Side-chain swaps in a nanobody against a DUF1499 protein

The surface covered by the binder was made mostly of loops, with a little helix and strand, on a DUF1499 domain-containing protein from Gammaproteobacteria. All structures and binding effects described here were predicted by computer, and none was measured at the bench.

Target sequence: MGILAGRRPKYLGARDGKLAPCSWKPNCVSSQSEGRHFIKPMQFNYEPSVAWAKLKAILGSMPGVNIVANDGFYLHAECSSSVLGFVDDLELLLIPEEKICHIRSAARLGLSDLGVNRKRANFIRQRFDQ

Starting nanobody: EVQLVESGGGLVQPGRSLTLSCAASGFTISTYAMGWYRQAPGKQRELVAAIIGGDPYYADSVKGRFTISRDNAKNSIYLQMNSLRPEDTALYYCAADNPLEMGLYYWGQGTQVTVSS

Co-folded model of the target and the binder:
């Protein structure tokens, strides 16, 4: 693990249907946040297990994304840059009763992420909606 | 053609300073994470400093002595190296990393820094 990976945050995970909130830093997006951190969740109208399998397939196609926890309809992936080794944490939480999958994507280090976490979340949602 | 070209290396005495430059051509650094690596003879390449946006990061061995900076208008990054020590002797490489596109990264050819009496 390189010095730019940071430490895996202890606050990650799902608790009572919620992912961790974003801090004030402009390096986090979440479908459960408001304002500048907000990103649309994935919505679907078919079986939750099918939606979940599709999301896992999308993540499996993305370079640098490594799923490190997968428990029920919750997953945590680490998203690494190719050379410098910066790590973002991506989380998905699918709520089967609501037919929604929530997403949180955040950098471990720094204030700015060059817009990467928003772009990643949008890419996943756009691929999911296809 | 994409290139990263380092300059500013040389032979200096311990305690002195050098400034390394890395000029990019063929792409715009503003959307890349940028950094400096070094490799001493017989050792593995190690990260020295990185910058993403305006946020710098340093290896513990250089904190307080080295400063990385970015000038997007000149499409360049710099490494100010103060209080140089013999253990800083290495070939210094510039690197660029696009966090959204795996495999879209670039290395420079390196510039030698030698710190010796």
């Amino acid at each position: 693990m390189g010095i730019l990976a940071g430490r895996r945050p202890k606050y990650l995970g799902a608790r009572d249907g919620k992912l961790a909130p974003c801090s004030w830093k402009p390096n986090c997006v979440s479908s459960q946040s408001e304002g500048r951190h907000f990103i649309k969740p994935m919505q679907f109208n078919y079986e939750p297990s099918v939606a979940w399998a599709k999301l896992k397939a999308i993540l499996g196609s993305m370079p640098g994304v490594n799923i490190v926890a997968n428990d029920g309809f919750y997953l945590h992936a680490e998203c690494s840059s190719s050379v410098l080794g910066f790590v973002d944490d991506l989380e998905l939480l699918l709520i089967p009763e609501e037919k929604i999958c929530h997403i949180r994507s955040a950098a471990r280090l720094g204030l700015s992420d060059l817009g990467v976490n928003r772009k990643r979340a949008n890419f996943i949602r756009q691929r999911f909606d296809q | 053609e994409v290139q990263l070209v380092e300059s500013g290396g040389g032979l200096v005495q311990p305690g002195r300073s050098l400034t390394l430059s890395c000029a990019a051509s063929g792409f715009t650094i503003s959307t890349y994470a940028m950094g400096w690596y070094r490799q001493a003879p017989g050792k593995q390449r190690e990260l020295v400093a990185a910058i993403i946006g305006g946020d710098p990061y340093y290896a513990d061995s250089v904190k307080g002595r080295f400063t990385i900076s970015r000038d997007n208008a000149k499409n360049s990054i710099y490494l100010q190296m103060n209080s140089l020590r013999p253990e800083d002797t290495a070939l210094y490489y510039c690197a660029a990393d696009n966090p959204l596109e795996m495999g879209l990264y670039y290395w420079g050819q390196g510039t030698q820094v030698t710190v010796s009496s």

Residues are numbered sequentially along each chain, not by an antibody scheme. The starting nanobody, which served as the first running best, could not be placed on the target with confidence.

Trial 1 made the swap G35K in the binder's CDR1, where the glycine had no contacts that could be assigned. Once G35K was introduced, the nanobody became a weaker binder in the prediction. Its placement remained uncertain, so no contact explained the loss.

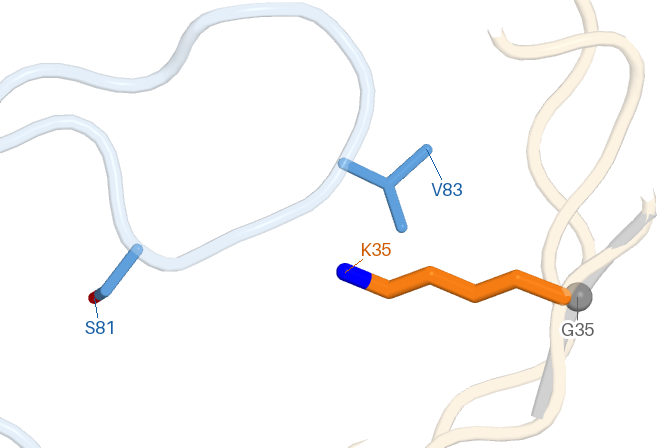
G35K near target S81 and V83, with the old binder laid onto the new pose, the old residue in gray, the new one in orange and target residues in blue. Each close-up shows one of several predicted models, with close polar atoms joined by dashes; the description keeps to bonds found in a majority of the models.

Trial 2 tested P99L in CDR3, where the proline likewise had no reliable contacts. Carrying P99L, the binder was predicted to bind better than the running best, and the swap was kept. A defined pose emerged, with the leucine against target V116. The hydrophobic contact may have helped, as may freeing the loop from proline's backbone constraint.

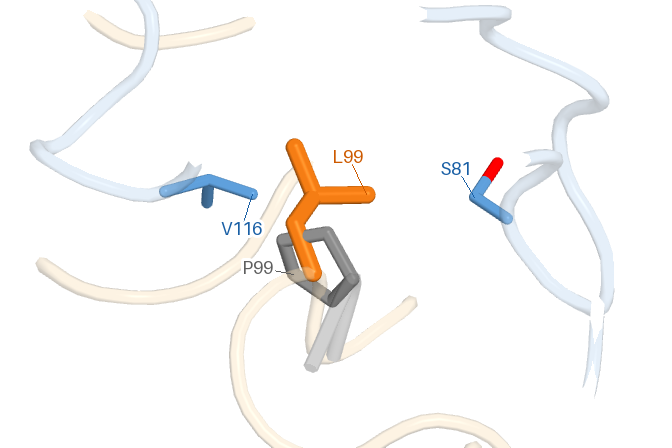
P99L with target S81 and V116.

Trial 3, Y105L, replaced a CDR3 tyrosine that lay against target S82 and V83. The entry for Y105L listed its computed effect on binding as unfavorable. The pose became uncertain again, suggesting that the broad ring gave this target loop support that leucine could not.

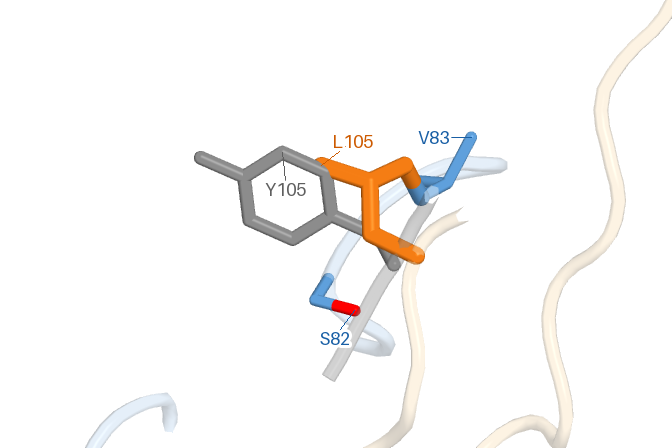
Y105L with target S82 and V83.

Trial 4, Y58N, changed a CDR2 tyrosine that only grazed target I3. With Y58N in place, predicted binding was neither clearly tighter nor weaker, and the swap was not kept. Asparagine also just brushed I3, while binder D55 gained a hydrogen bond to the backbone of target S112. Position 58 appeared to be peripheral.

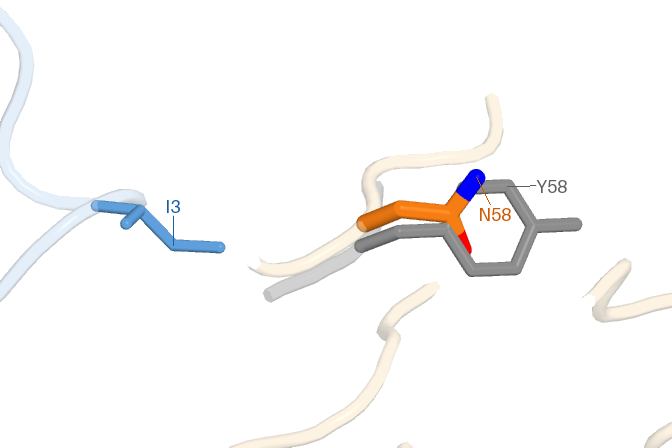
Y58N with target I3.

Trial 5 made A95L in CDR3, where alanine scarcely reached target V83. Relative to the running best, the binder carrying A95L was improved in modelled binding, and the swap was carried forward. Leucine rested on target V83 and L84, probably filling space beside these nonpolar side chains. That apparently outweighed the loss of packing from binder A33 to target F86 and binder D97 to target S81, and of a hydrogen bond from binder Y37 to the V83 backbone.

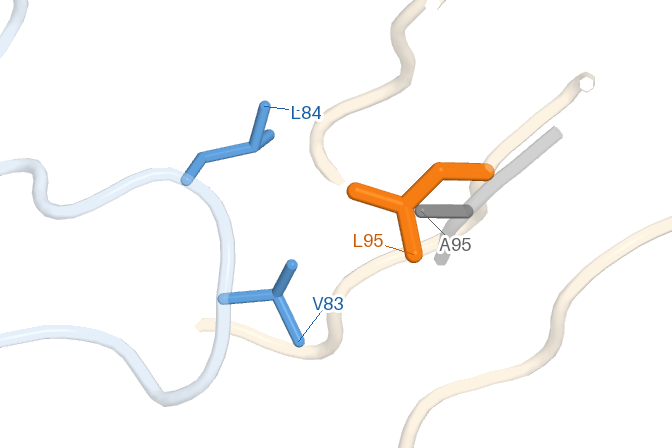
A95L with target V83 and L84.

Trial 6 tested D97M in CDR3. The aspartate hydrogen-bonded to target S81 and to the backbone of V83 and L84, against which it also packed. The predicted effect of D97M on binding was entered as strongly unfavorable. No reliable pose remained, most likely because methionine could not replace the carboxylate's hydrogen bonds.

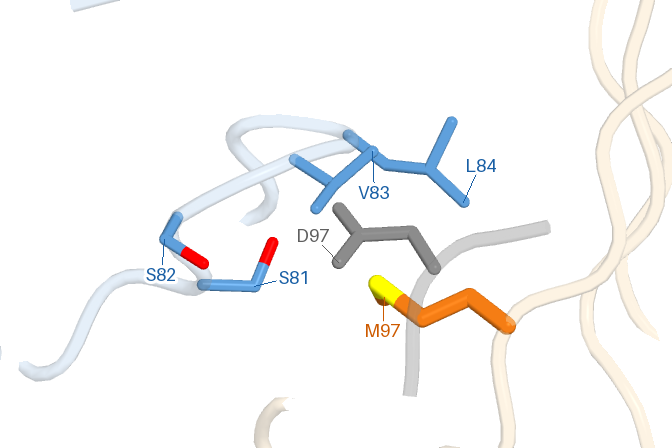
D97M with target S81, S82, V83 and L84.

Trial 7, I52M, replaced a CDR2 isoleucine in contact with target F86 and L114. After the swap, the nanobody was expected to bind about as tightly as before, so isoleucine stayed. Methionine kept those partners and reached target D113, and binder A33 regained F86. The added contact may have been offset by the cost of ordering a more flexible chain.

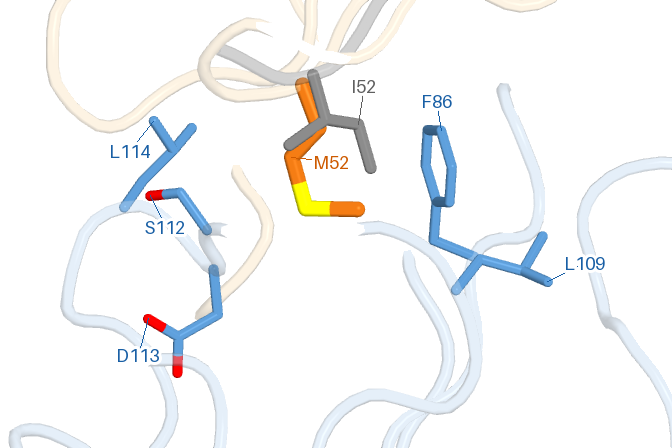
I52M with target F86, D113 and L114.

Trial 8 made G53P in CDR2, where glycine lightly touched target L114. Carrying G53P, the binder was impaired in predicted binding compared with the running best. Proline packed against L114, and other contacts shifted. Binder L47 moved from target I3 to L84, binder D97 packed against target S81, and the binder's L99 backbone bonded to target R120. Meanwhile binder Y57 lost its bond to target G110, and binder M102 left target S82. The rigid proline may have forced a poorer overall fit.

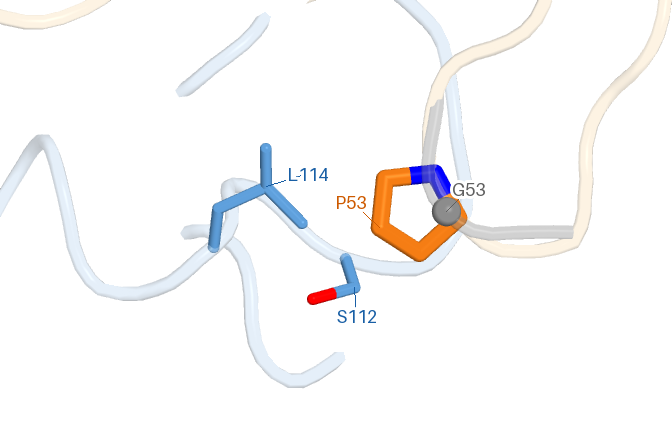
G53P with target S112 and L114.

Trial 9, D55I, changed a CDR2 aspartate that sat against target G110 and L111 and hydrogen-bonded to the backbone of L111 and S112. The entry for D55I gave an unfavorable predicted effect on binding. Isoleucine preserved the packing but not the hydrogen bonds, which suggested that this stretch of backbone needed a polar partner.

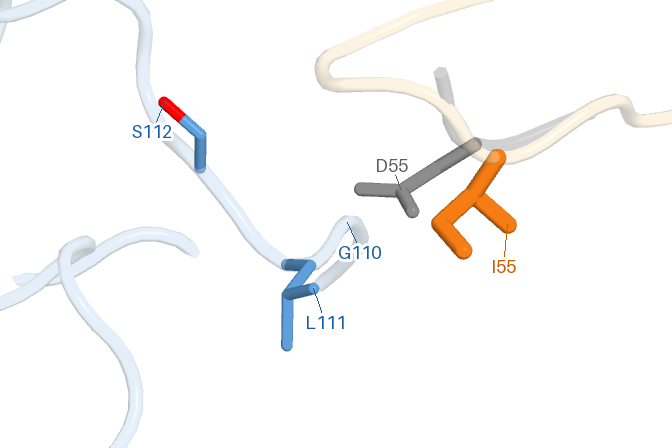
D55I with target G110, L111 and S112.

Trial 10 tested Y57F in CDR2. The tyrosine lay against target L4, F86 and L109 and hydrogen-bonded to the G110 backbone. Once Y57F was introduced, the nanobody became a tighter binder in the model, and this design became the running best. Phenylalanine kept the packing without the G110 bond, and binder Y37 recovered its bond to the target's V83 backbone. In such nonpolar surroundings, burying the hydroxyl may have cost more than its bond returned.

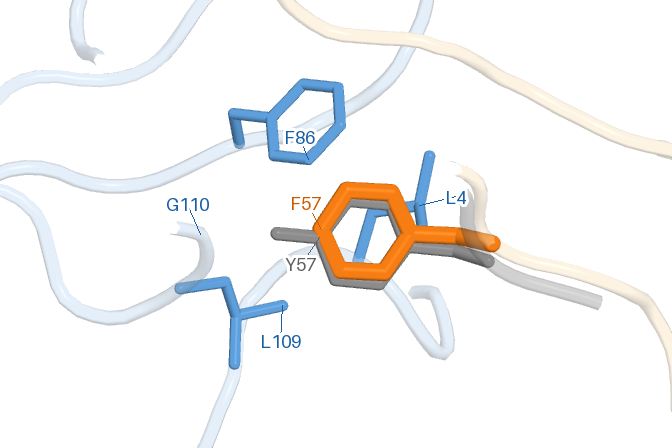
Y57F with target L4, F86, L109 and G110.

Trial 11, D97Y, replaced the aspartate bonded to target S81 and the backbone of V83 and L84. With D97Y, the binder was computed to bind far worse than the running best. Tyrosine touched the same residues but made no hydrogen bonds to them. Binder Y37, F57 and M102 also lost contact with target L84, F86 and S81, respectively, so the ring's bulk probably compounded the loss.

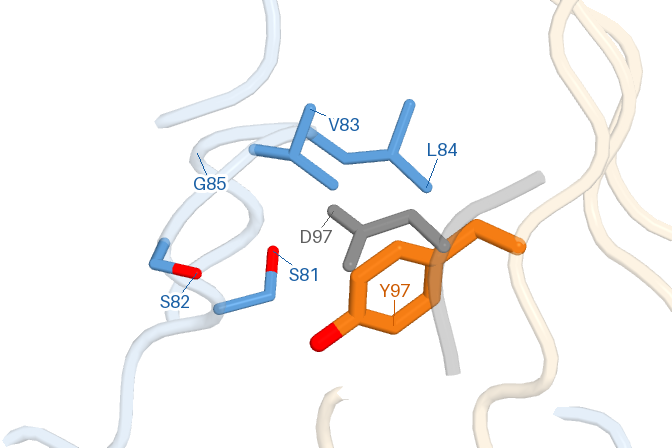
D97Y with the target loop from S81 to G85.

Trial 12 made L99M, where leucine now touched target F86 and V116. The modelled effect of L99M on binding was listed as unfavorable. Methionine retained both partners and added target S81 and L114, so the contacts did not explain the decline. Its greater flexibility was one possible cause.

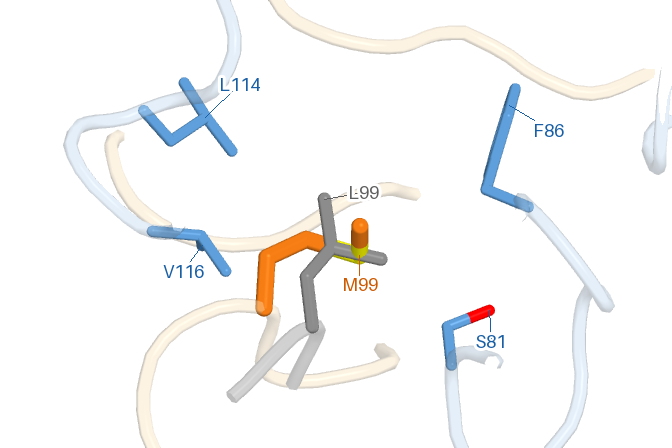
L99M with target S81, F86, L114 and V116.

Trial 13, D97W, exchanged the aspartate that hydrogen-bonded to target S81, V83 and L84. Once tryptophan was in place, the nanobody became a much weaker binder in the prediction. It could no longer be positioned reliably, consistent with a site that needed a compact hydrogen-bond acceptor.

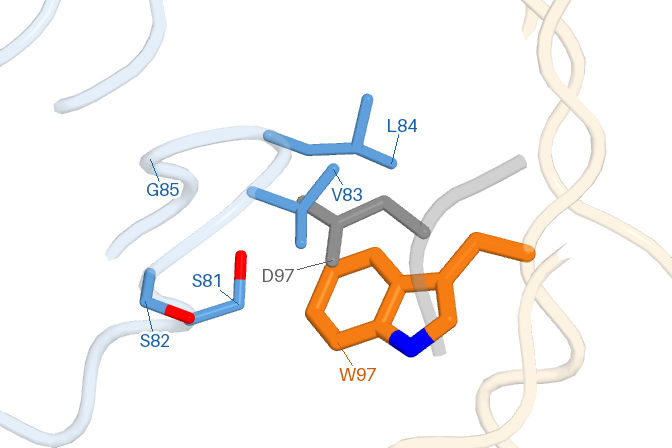
D97W with the target loop from S81 to G85.

Trial 14 tested I52F at the isoleucine resting on target F86 and L114. Carrying I52F, the binder fell below the running best in expected binding. Phenylalanine reached target F86, D113 and L114, as methionine had, but binder D55 lost its bond to the target's S112 backbone. The stiff ring may have disturbed its neighbors where methionine could adapt.

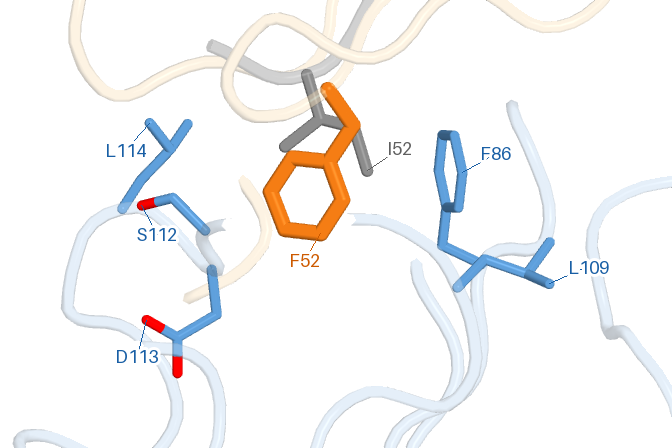
I52F with target F86, S112, D113 and L114.

Trial 15, G35L, replaced the CDR1 glycine, which by now made faint contact with target L84. The entry for G35L listed a large unfavorable effect on predicted binding. The complex lost its defined pose. Together with the lysine result, this suggested little room for a long side chain here.

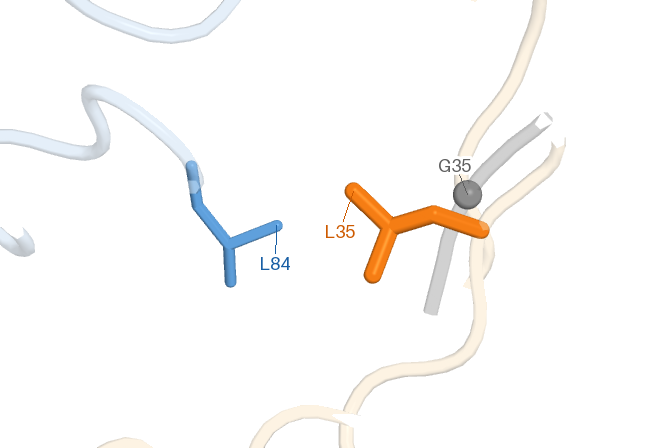
G35L with target L84.

Trial 16 made D97E at the aspartate bonded to target S81 and the backbone of V83 and L84. With D97E introduced, the nanobody was predicted to bind more tightly, and the swap was kept. Glutamate packed along target S81, S82 and V83 and hydrogen-bonded to the backbone of S82, V83 and L84, giving up the S81 bond. Unlike methionine, tyrosine and tryptophan, it preserved the carboxylate, and its extra reach probably seated that group better among the backbone amides.

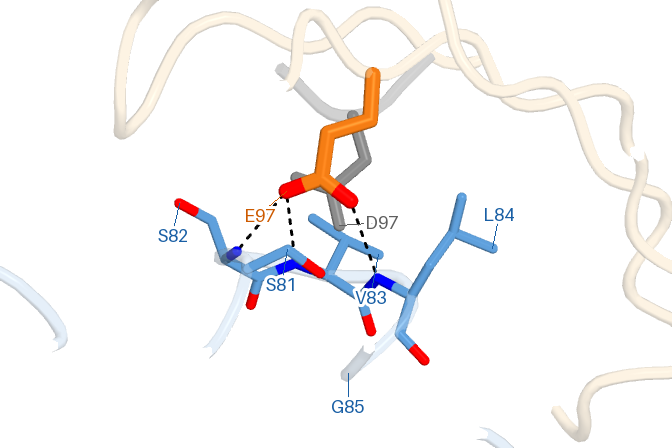
D97E with the target loop from S81 to G85.

Trial 17, L99D, changed the leucine that at this stage leaned on target V116. Against the running best, the binder carrying L99D was impaired in computed binding. Aspartate touched target S81 and V116, and binder E97 gained packing with target L84. However, binder M102 left S81, and the binder's G103 backbone lost its bond to target S82. A charge beside nonpolar V116, and near the binder's own E97, was probably costly.

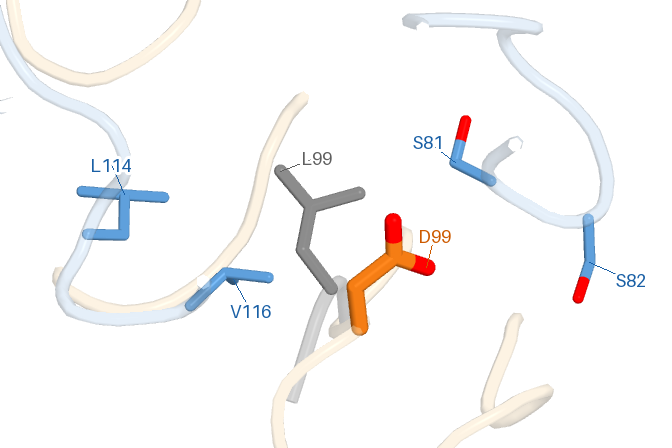
L99D with target S81, S82, L114 and V116.

Trial 18 tested L100G in CDR3. The leucine lay across target G115, V116 and K119, and its backbone hydrogen-bonded to K119. The predicted effect of L100G on binding was entered as roughly null, and leucine stayed. Glycine only skimmed V116 and K119, and binder L99 also lost V116. The contacts did not explain this tolerance, though this part of the interface may simply have contributed little.

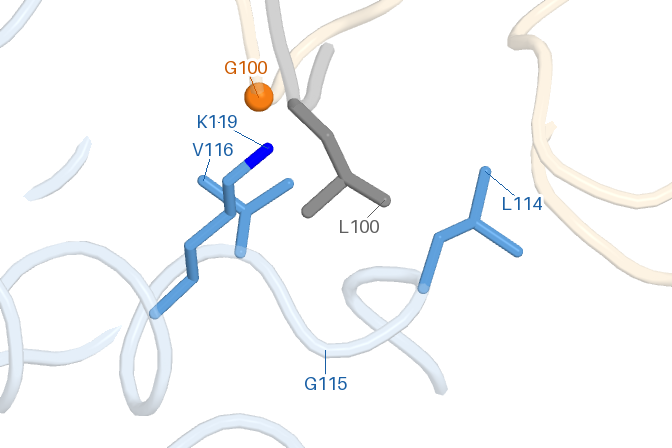
L100G with target G115, V116 and K119.

The best design overall came from trial 16 and carried Y57F/A95L/D97E/P99L. It was predicted to bind far better than the starting nanobody, with a confidently modelled interface.

Final nanobody: EVQLVESGGGLVQPGRSLTLSCAASGFTISTYAMGWYRQAPGKQRELVAAIIGGDPFYADSVKGRFTISRDNAKNSIYLQMNSLRPEDTALYYCLAENLLEMGLYYWGQGTQVTVSS

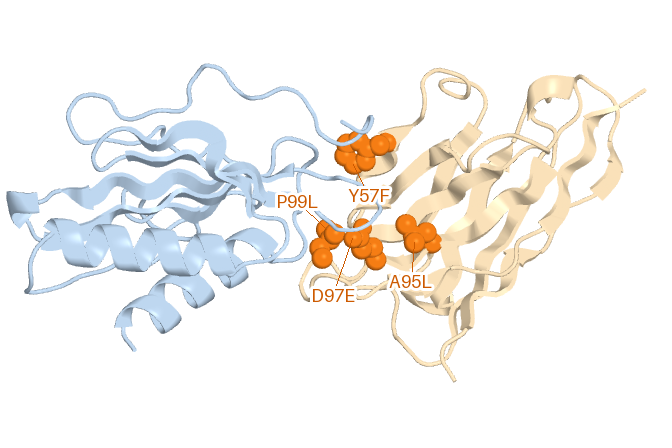
The whole final complex, with the target in pale blue, the binder in pale orange and the side chains that differ from the start as orange spheres.

Above all, the predictions favored a binder that met both the backbone and the side chains of the target loop from S81 to L84. The backbone was best served by a carboxylate at binder position 97, with glutamate ahead of aspartate. Target V83 and L84 were best covered with leucine at binder position 95 and tyrosine at 105. Binder Y37, M102, G103 and W107 also contacted this loop but were never varied.

In CDR2, the predictions favored phenylalanine at 57 against target L4, F86 and L109, aspartate at 55 for the backbone of target L111 and S112, and isoleucine or methionine at 52 beside target F86. At binder position 99, near target V116, leucine did better than proline, methionine or aspartate. Positions 58 and 100 each tolerated the one smaller residue tried.

The predictions argued against replacing the carboxylates at binder positions 55 and 97 with nonpolar or aromatic groups, and against long side chains at 35, phenylalanine at 52, proline at 53 and leucine at 105. Touching more of the target did not by itself improve predicted binding, which seemed to depend more on pairing exposed backbone with acceptors and nonpolar patches with side chains that fitted them.